# Editing a nanobody against the chaperone SecB

The target is the protein-export chaperone SecB from Staphylococcaceae, possibly a single domain of it: MSGELKFLNYEIEELYYRNDVNQNLKNNKMTPSLECSILQNENDKLKFKIRLKIDLGDEEFKKYDFHAIACIIGDFEIREESEYNLIPNAIAMLFPYIRSLISDLTSKGNKKPIILPPININELLRNAEIDKTEN

The starting binder is a nanobody of 116 residues: QVQLVESGGGLVRTGGSLRLSCAASGSSSSLYQFKWYRQAPGLQREWIATITNTGRINYASSVEGRFTGSRENEETVYLYLNNLEPEDTAVYYCEVLIIETLKTYWGQGTQVTVSS

Structure prediction before any mutation:
């Protein structure tokens, strides 16, 4: 019974797509920006949130002819305090949703969808930030 | 499971300096966020600094400019106490948070005494 992790829901904080219809740039060697934040609930130590943000393309359309952003927040809960390693598992549960959102978001018009590669969770966590939330 | 060892406290004159250290061990994780606190007799524990797993450091306004944190490696951080005043006399504590589990651990503290 210990270490039971529940994925409760996710919310979409941002979906953004702009395309420069006047350009036809070759979108070579795209490296998405992936960010992760861990939001601890100050009022309930058994709850936390994971915020994932993907940023693709070029805001000014210099190197790429599009710009896409997806940002989601997943809600998680455990049944009891434990030594269980929760955050890698939570990210693994949440990532398919943002992967799907990016694929859908980038498949508009005459462009092929961008499918995010598998992520390195340990790499993502090295740069993750821990914040507090009251909800 | 996680062991936290603070050191570097002692007796120093007003205007002096000390280096505190905090080392974490005993976990398979190396993704640690550290915080420094202090507690003077009869007062509540006061947050001093946060050193994130990425090495970013934030300070309380009461010590900014005089105290400097640094991260030696994944498991060890320092707090440099400069221009010490008698009001800085306290037990200084280190807290570590393990990112993968959100568990926190505290050290036993190290005494800093500033004489006039």
């Amino acid at each position: 019974m210990s270490g039971e992790l529940k994925f409760l829901n996710y919310e979409i904080e941002e979906l953004y797509y702009r395309n420069d219809v006047n350009q036809n740039l070759k979108n070579n060697k795209m490296t998405p920006s992936l960010e992760c934040s861990i939001l601890q609930n100050e009022n309930d130590k058994l709850k936390f949130k994971i915020r994932l943000k993907i940023d693709l393309g070029d805001e000014e359309f210099k190197k790429y002819d599009f710009h896409a952003i997806a940002c989601i927040i997943g809600d998680f809960e455990i049944r009891e305090e434990s030594e269980y390693n929760l955050i890698p598992n939570a990210i693994a549960m949440l990532f398919p949703y943002i992967r799907s959102l990016i694929s859908d978001l980038t498949s508009k018009g005459n462009k092929k969808p961008i499918i995010l590669p598998p992520i390195n969770i340990n790499e993502l966590l090295r740069n993750a930030e821990i914040d507090k939330t009251e909800n | 499971q996680v062991q936290l060892v603070e050191s570097g406290g002692g007796l120093v004159r007003t205007g002096g300096s000390l280096r505190l250290s905090c080392a974490a061990s005993g976990s398979s994780s190396s993704l640690y966020q550290f915080k420094w606190y202090r507690q003077a007799p009869g007062l509540q524990r006061e947050w001093i600094a946060t050193i994130t797993n990425t090495g970013r450091i934030n300070y309380a306004s009461s010590v900014e400019g005089r105290f400097t944190g640094s991260r030696e490696n994944e498991e060890t951080v320092y707090l440099y106490l400069n221009n010490l005043e008698p009001e800085d006399t306290a037990v200084y504590y280190c807290e570590v948070l393990i990112i993968e589990t959100l568990k926190t651990y505290w050290g036993q503290g190290t005494q800093v005494t500033v004489s006039s």

The site on SecB includes a hydrophobic group formed by Ile38, Phe48, Leu86, Ile87 and Pro88, and a stretch running from helical Asn122 through Ala128 into a strand bearing Glu129 and Ile130. The nanobody meets it with its three binding loops, CDR1, CDR2 and CDR3. Numbering is sequential along each chain and follows no antibody scheme. All structures and outcomes here are computed predictions, with no measurements behind them.

## L31F and N53R

Q: Binder Leu31 in CDR1 rests against target Leu125 and Arg126, while Asn53 in CDR2 hydrogen-bonds to the backbone of those two residues and Ala128. What happens when both side chains grow?

A: The pair is predicted to diminish binding sharply, and no reliable bound structure emerges. Crowding or lost hydrogen bonds could be responsible, but the two edits cannot be judged separately.

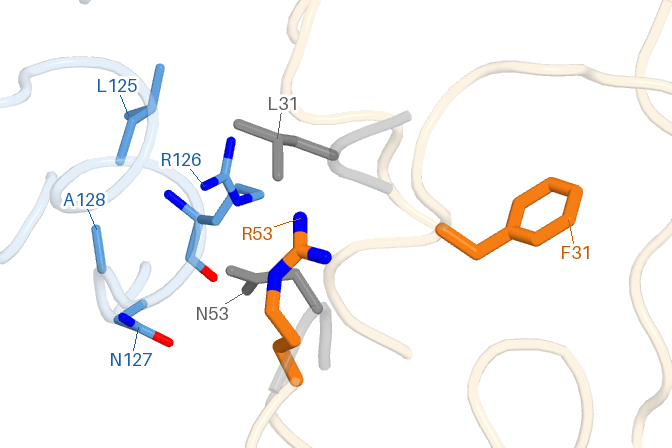
Edits L31F and N53R, with old side chains in gray, new ones in orange, and target Leu125 through Ala128 in blue. The close-ups each come from a single predicted structure, whose polar contacts are dashed; the text counts only contacts that most of the models share.

## E100Y

Q: In CDR3, Glu100 forms backbone-to-backbone hydrogen bonds with target Leu86 and Ile87 and touches Pro88. What does tyrosine do here?

A: Predicted binding is about the same, so the parent sequence, meaning the best design so far, stays. Tyr100 keeps those contacts, reaches target Leu125 and hydrogen-bonds to Asn122, while binder Glu74 gains a salt bridge to target Arg126. Perhaps the backbone bonds, available to either residue, matter most.

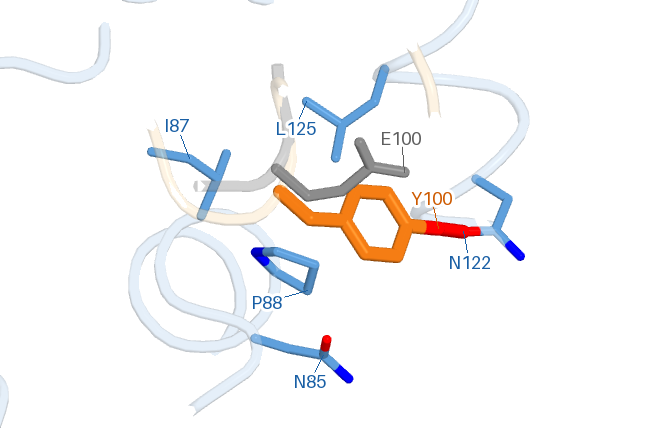
Edit E100Y beside target Ile87, Pro88, Asn122 and Leu125.

## N53S

Q: Suppose only binder Asn53 changes, to serine. What follows for a residue that bonds to the target backbone at Leu125, Arg126 and Ala128?

A: This variant is predicted to destabilize the complex severely, leaving the nanobody without a convincing placement. Serine is also polar, but is probably too short to make the same bonds.

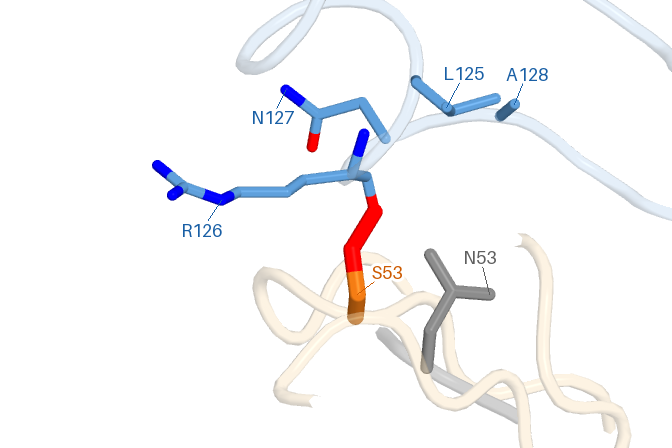
Edit N53S beside target Leu125, Arg126, Asn127 and Ala128.

## T52F and T54S

Q: In CDR2, Thr52 has no lasting target contact, and Thr54 leans on target Asn127. What if the first becomes aromatic and the second loses a methyl group?

A: Together they are predicted to boost binding, and both enter the parent sequence. Phe52 lies against target Glu129, and Ser54 still touches Asn127. Binder Gln33 and Leu102 now contact target Ile130, with Gln33 also bonding to its backbone, although binder Asn53 loses its bond to Leu125. The ring plausibly covers unused surface, but neither edit is tested alone.

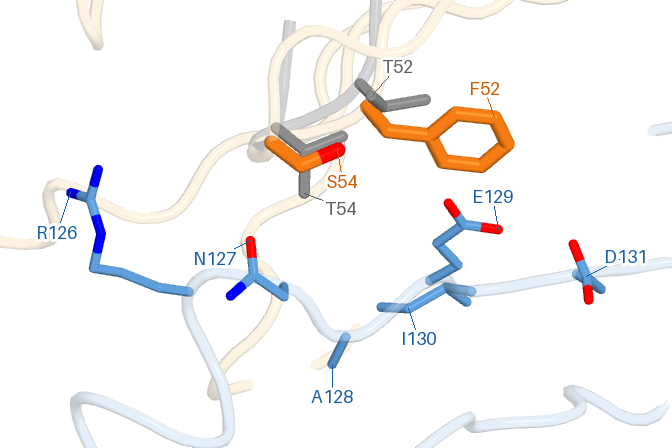
Edits T52F and T54S along target Arg126 through Asp131.

## L31Q

Q: Binder Leu31 starts out against target Leu125 and Arg126. How does glutamine, similar in size but polar, compare?

A: It is predicted to diminish binding greatly, and no trustworthy arrangement of the partners appears. An amide is likely a poor replacement for hydrocarbon beside the target's leucine.

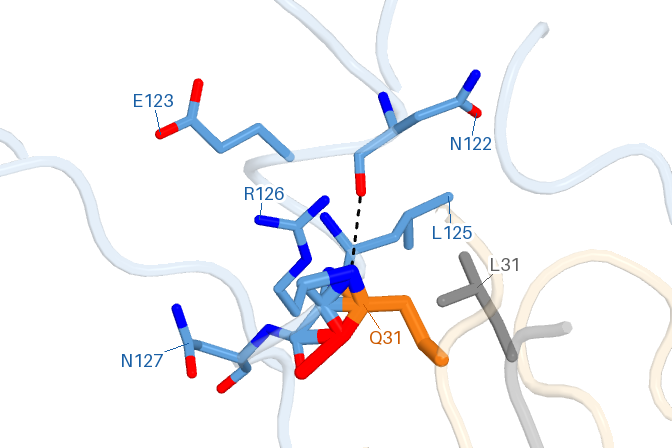
Edit L31Q near target Asn122, Leu125 and Arg126.

## I99H and E100R

Q: In CDR3, Ile99 contacts target Ile130, and Glu100 pairs with the backbone of target Leu86 and Ile87. What comes of histidine and arginine in their places?

A: The edits are predicted to destabilize the complex greatly, with no dependable bound structure. Histidine may spoil a hydrophobic contact, and the charge reversal next door may also contribute.

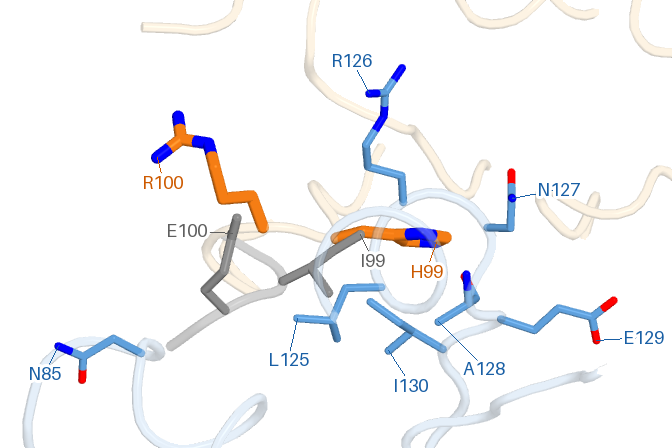
Edits I99H and E100R with target Asn85 and Leu125 through Ile130.

## L31F and S54D

Q: Binder Leu31, beside target Leu125, becomes phenylalanine, and binder Ser54, beside target Asn127, becomes aspartate. How does this combination fare?

A: It is predicted to diminish binding steeply, and the nanobody cannot be placed with confidence. Both variants containing Phe31 behave this way, which suggests that the ring fits badly, though the cost of burying aspartate is another possibility.

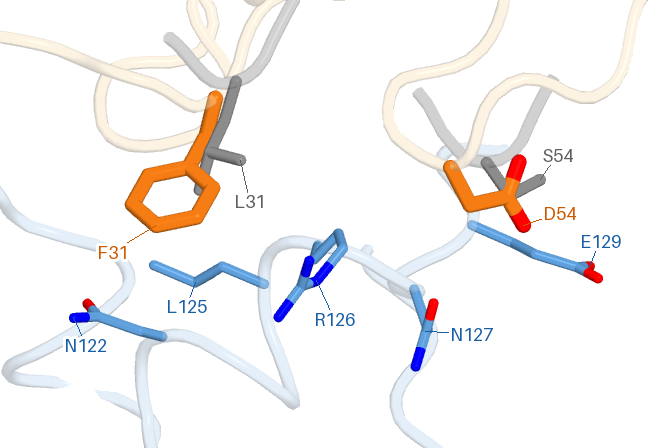
Edits L31F and S54D near target Leu125, Arg126, Asn127 and Glu129.

## T101M

Q: Thr101 in CDR3 only grazes target Glu83, Tyr84 and Leu86. What difference does methionine make?

A: This single edit is predicted to stabilize the complex and is carried forward. Met101 settles against target Tyr84, probably because a long, flexible, nonpolar chain reaches a ring that threonine hardly can.

Contacts shift elsewhere too. Binder Leu31 trades target Arg126 for Asn122, and binder Gln33 moves its hydrogen bond from the backbone of Ile130 to that of Ala128. Binder Lys35 takes up a bond to the Ile130 backbone, while binder Asn53 loses one to the Arg126 backbone.

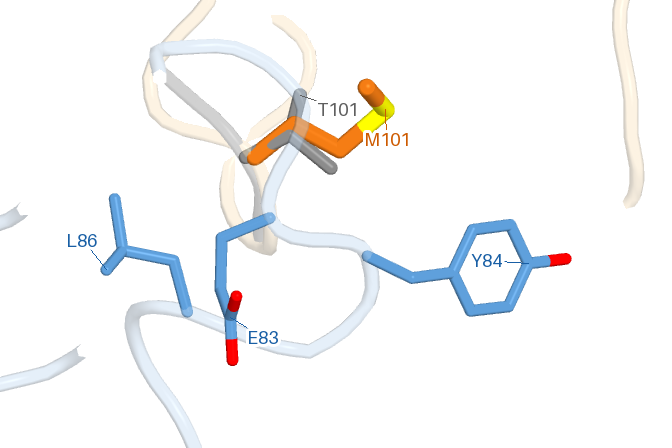
Edit T101M beside target Glu83, Tyr84 and Leu86.

## L31Q with Met101 present

Q: Binder Leu31 now lies against target Asn122 and Leu125. How does glutamine do with these neighbours?

A: Once more it is predicted to diminish binding sharply, yielding no credible bound structure. A possible polar partner in Asn122 apparently cannot make up for the lost hydrophobic contact.

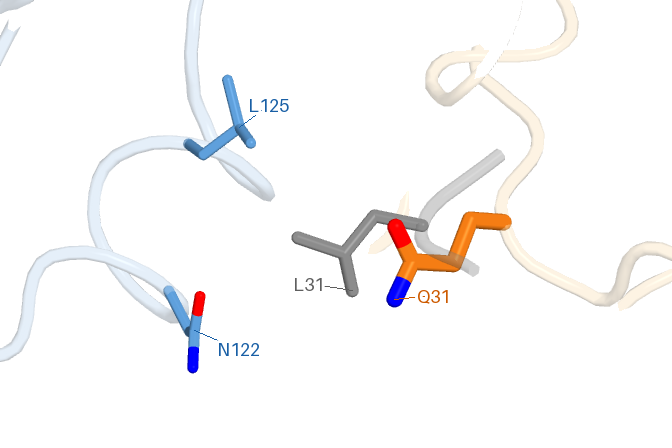
Edit L31Q beside target Asn122 and Leu125.

## F52T and L97T

Q: Binder Phe52 now spans target Asn127, Ala128 and Glu129, and Leu97 in CDR3 touches target Ile130. What if both become threonine?

A: The variant is predicted to destabilize the complex by a wide margin. Thr52 touches only Glu129, while Thr97 still meets Ile130. Among other shifts, binder Leu31 leaves target Asn122 and binder Asn53 loses its backbone pairing with Arg126, though binder Lys103 gains a salt bridge to Glu83. Losing the ring's broad coverage is a likely cause, but L97T may share the blame.

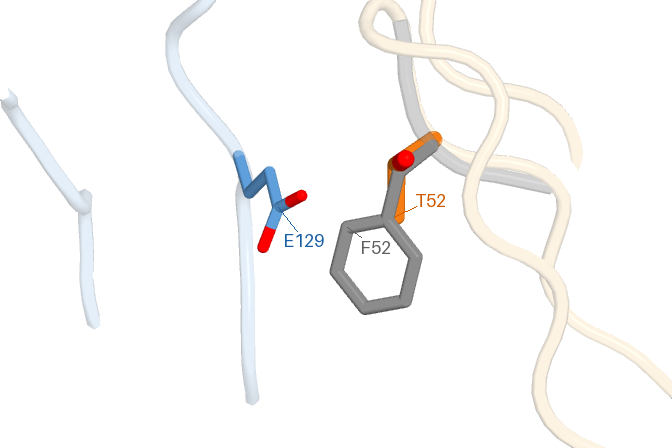
Edit F52T beside target Glu129, with the old binder laid onto the new pose.

## L31Y

Q: Tyrosine offers both a ring and a hydroxyl. What happens when it replaces binder Leu31 against target Asn122 and Leu125?

A: It is predicted to diminish binding greatly. Tyr31 keeps both neighbours, adds target Arg126 and bonds to the Asn122 backbone. Other contacts rearrange, however: binder Lys35 loses its bond to target Ile130, Gln33 switches back to that residue from Ala128, and binder Ser54 replaces Phe52 against Asn127. The larger ring may push the nanobody into a poorer overall fit, despite its extra local contacts.

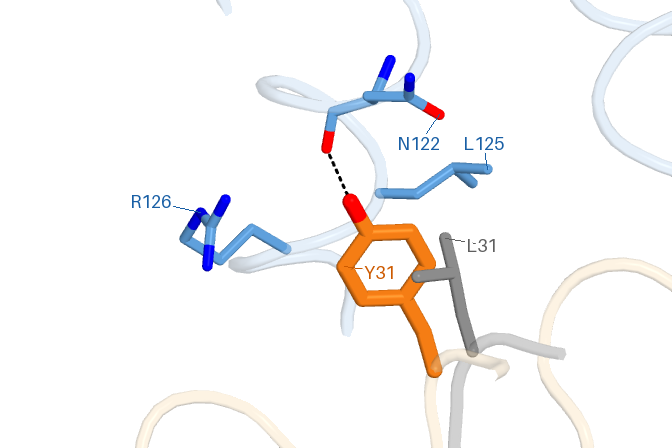
Edit L31Y beside target Asn122, Leu125 and Arg126.

## L97A

Q: Binder Leu97 presses on target Ile130. What is the effect of trimming it to alanine?

A: The edit is predicted to boost binding and joins the parent sequence. Ala97 scarcely reaches Ile130, and no contacts appear elsewhere, so the contacts do not explain the gain. Relief of crowding is one possibility.

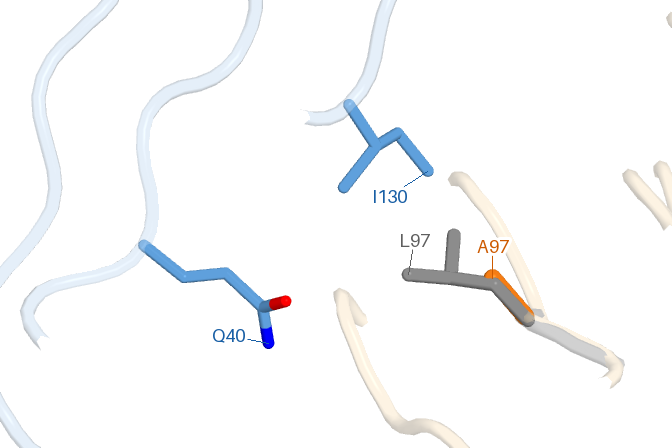
Edit L97A with target Gln40 and Ile130.

## Q33N and I99L

Q: Gln33 in CDR1 bonds to the backbone of target Ala128 and touches Ile130, while binder Ile99 contacts target Leu125 and Ile130. What do two chemically conservative edits do?

A: They are predicted to destabilize the complex severely, and no reliable binding geometry is found. The shorter amide may miss the backbone, or leucine's different branching may fit poorly. This variant cannot tell the two apart.

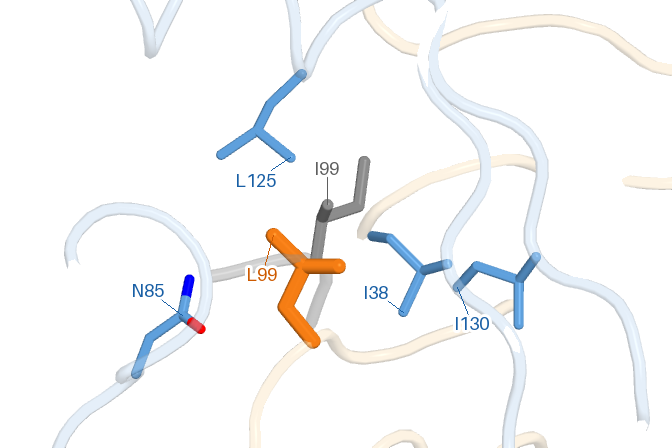
Edit I99L among target Ile38, Asn85, Leu125 and Ile130.

## S28T and L31Q

Q: Ser28 in CDR1 has no persistent target contact, whereas Leu31 sits on target Asn122 and Leu125. How do threonine and glutamine fare together?

A: This pair is predicted to diminish binding drastically. Neither new residue holds on to the target, and binder Glu100 loses its contacts with target Leu86, Ile87 and Pro88. New contacts, including a salt bridge from binder Lys35 to target Glu129, suggest a shifted nanobody. Given its behaviour alone, L31Q is the likely cause.

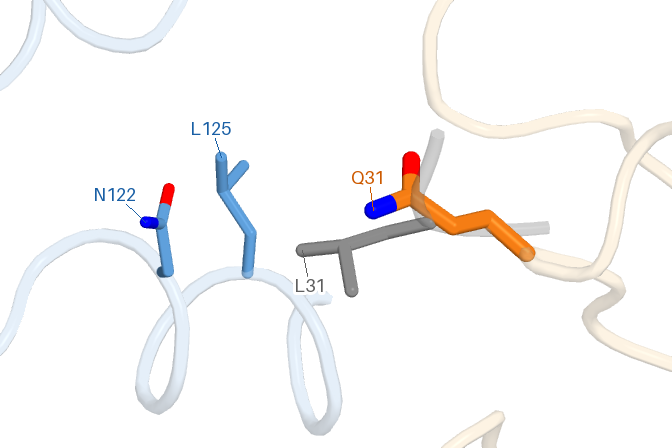
Edit L31Q with target Asn122 and Leu125.

## S30D and A97T

Q: Ser30 in CDR1 just brushes target Tyr84, as binder Ala97 does target Ile130. What follows from aspartate and threonine at these positions?

A: The variant is predicted to destabilize the complex, though less than the previous one. Asp30 makes no stable contact, and Thr97 rests on Ile130. Binder Leu31 and Gln33 return to their earlier partners, and binder Lys35 loses its bond to Ile130 and approaches the like-charged target Lys132. Renewed bulk at position 97 may disturb the fit, although an effect of Asp30 cannot be excluded.

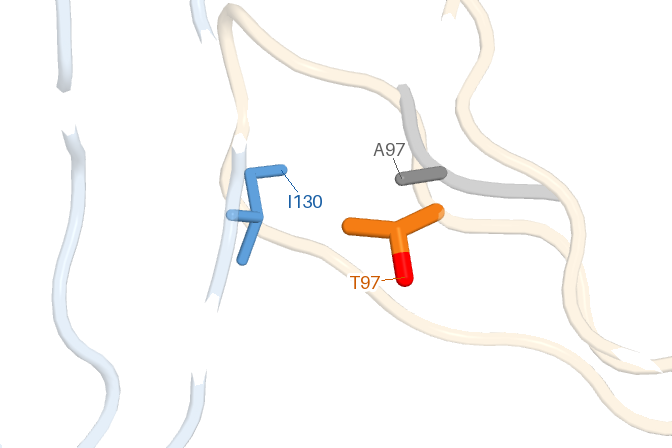
Edit A97T beside target Ile130.

## S28T and S29F

Q: Neither Ser28 nor Ser29 in CDR1 touches the target consistently. What if they become threonine and phenylalanine?

A: Predicted binding is essentially unchanged, and the parent sequence is kept. Phe29 reaches target Tyr84 and Asn85, but binder Met101 loses Tyr84, so one contact may simply replace another.

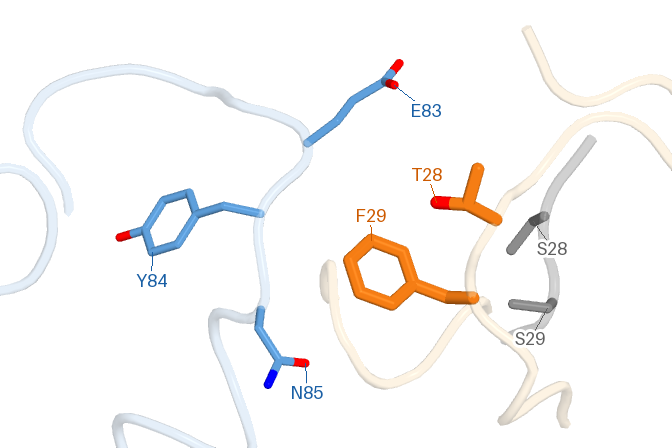
Edits S28T and S29F with target Glu83, Tyr84 and Asn85.

## S30Y

Q: Binder Ser30 makes only glancing contact with target Tyr84. What does tyrosine bring?

A: The complex is predicted to be about as stable as before, and the edit is not retained. Tyr30 finds no lasting partner on the target, which probably explains its small effect.

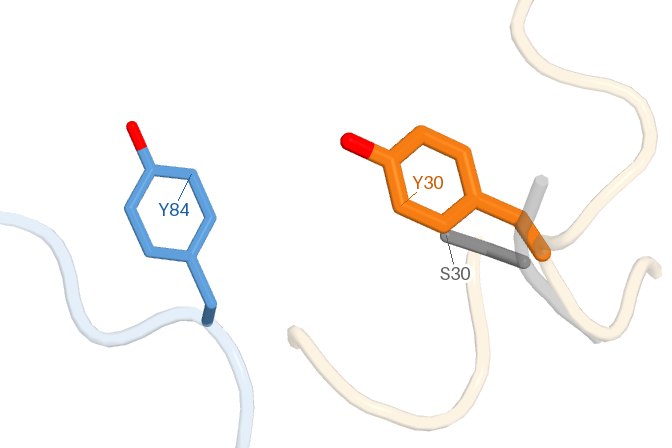
Edit S30Y with target Tyr84.

## The final design and what SecB favors

The best design carries T52F, T54S, L97A and T101M: QVQLVESGGGLVRTGGSLRLSCAASGSSSSLYQFKWYRQAPGLQREWIATIFNSGRINYASSVEGRFTGSRENEETVYLYLNNLEPEDTAVYYCEVAIIEMLKTYWGQGTQVTVSS

Together these edits are predicted to boost binding greatly over the start, and the interface is modelled with confidence.

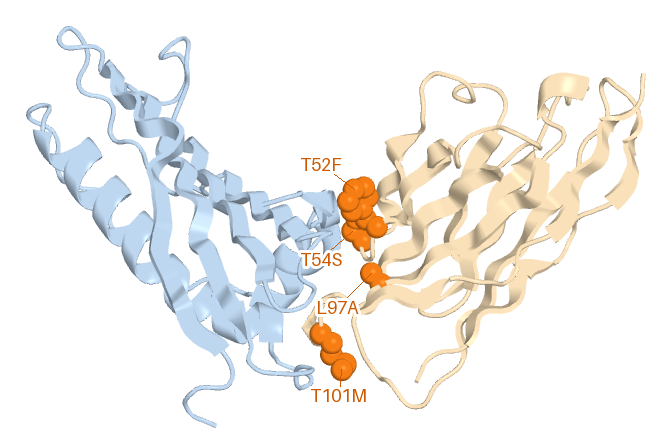
The whole final complex, with SecB in pale blue, the nanobody in pale orange, and the side chains from T52F, T54S, L97A and T101M as orange spheres.

Along the target stretch from Asn122 to Ile130, the predictions favor closely fitted hydrophobic side chains among polar ones that reach the target backbone. Binder Leu31 and Ile99 meet target Leu125, and an aromatic residue at binder position 52 covers Asn127 through Glu129. The binder's Gln33, Lys35, Asn53, Ser54 and Arg56 supply hydrogen bonds. Single edits support leucine at 31 and asparagine at 53, whereas the preferences at 33, 52, 54 and 99 rest on paired edits.

In CDR3, the predictions favor a small residue at 97 and a long nonpolar one at 101, against target Glu83 and Tyr84. Position 100 pairs its backbone with target Leu86 and Ile87 as either glutamate or tyrosine. Binder Leu102, never edited, lies against target Ile38, Gln40, Phe48 and Ile87.

The predictions argue against polar or aromatic replacements at binder position 31 and against shortening Asn53, and they show little gain from aromatics at 29 or 30. Above all, they favor preserving the fit of the whole interface over adding contacts at one residue.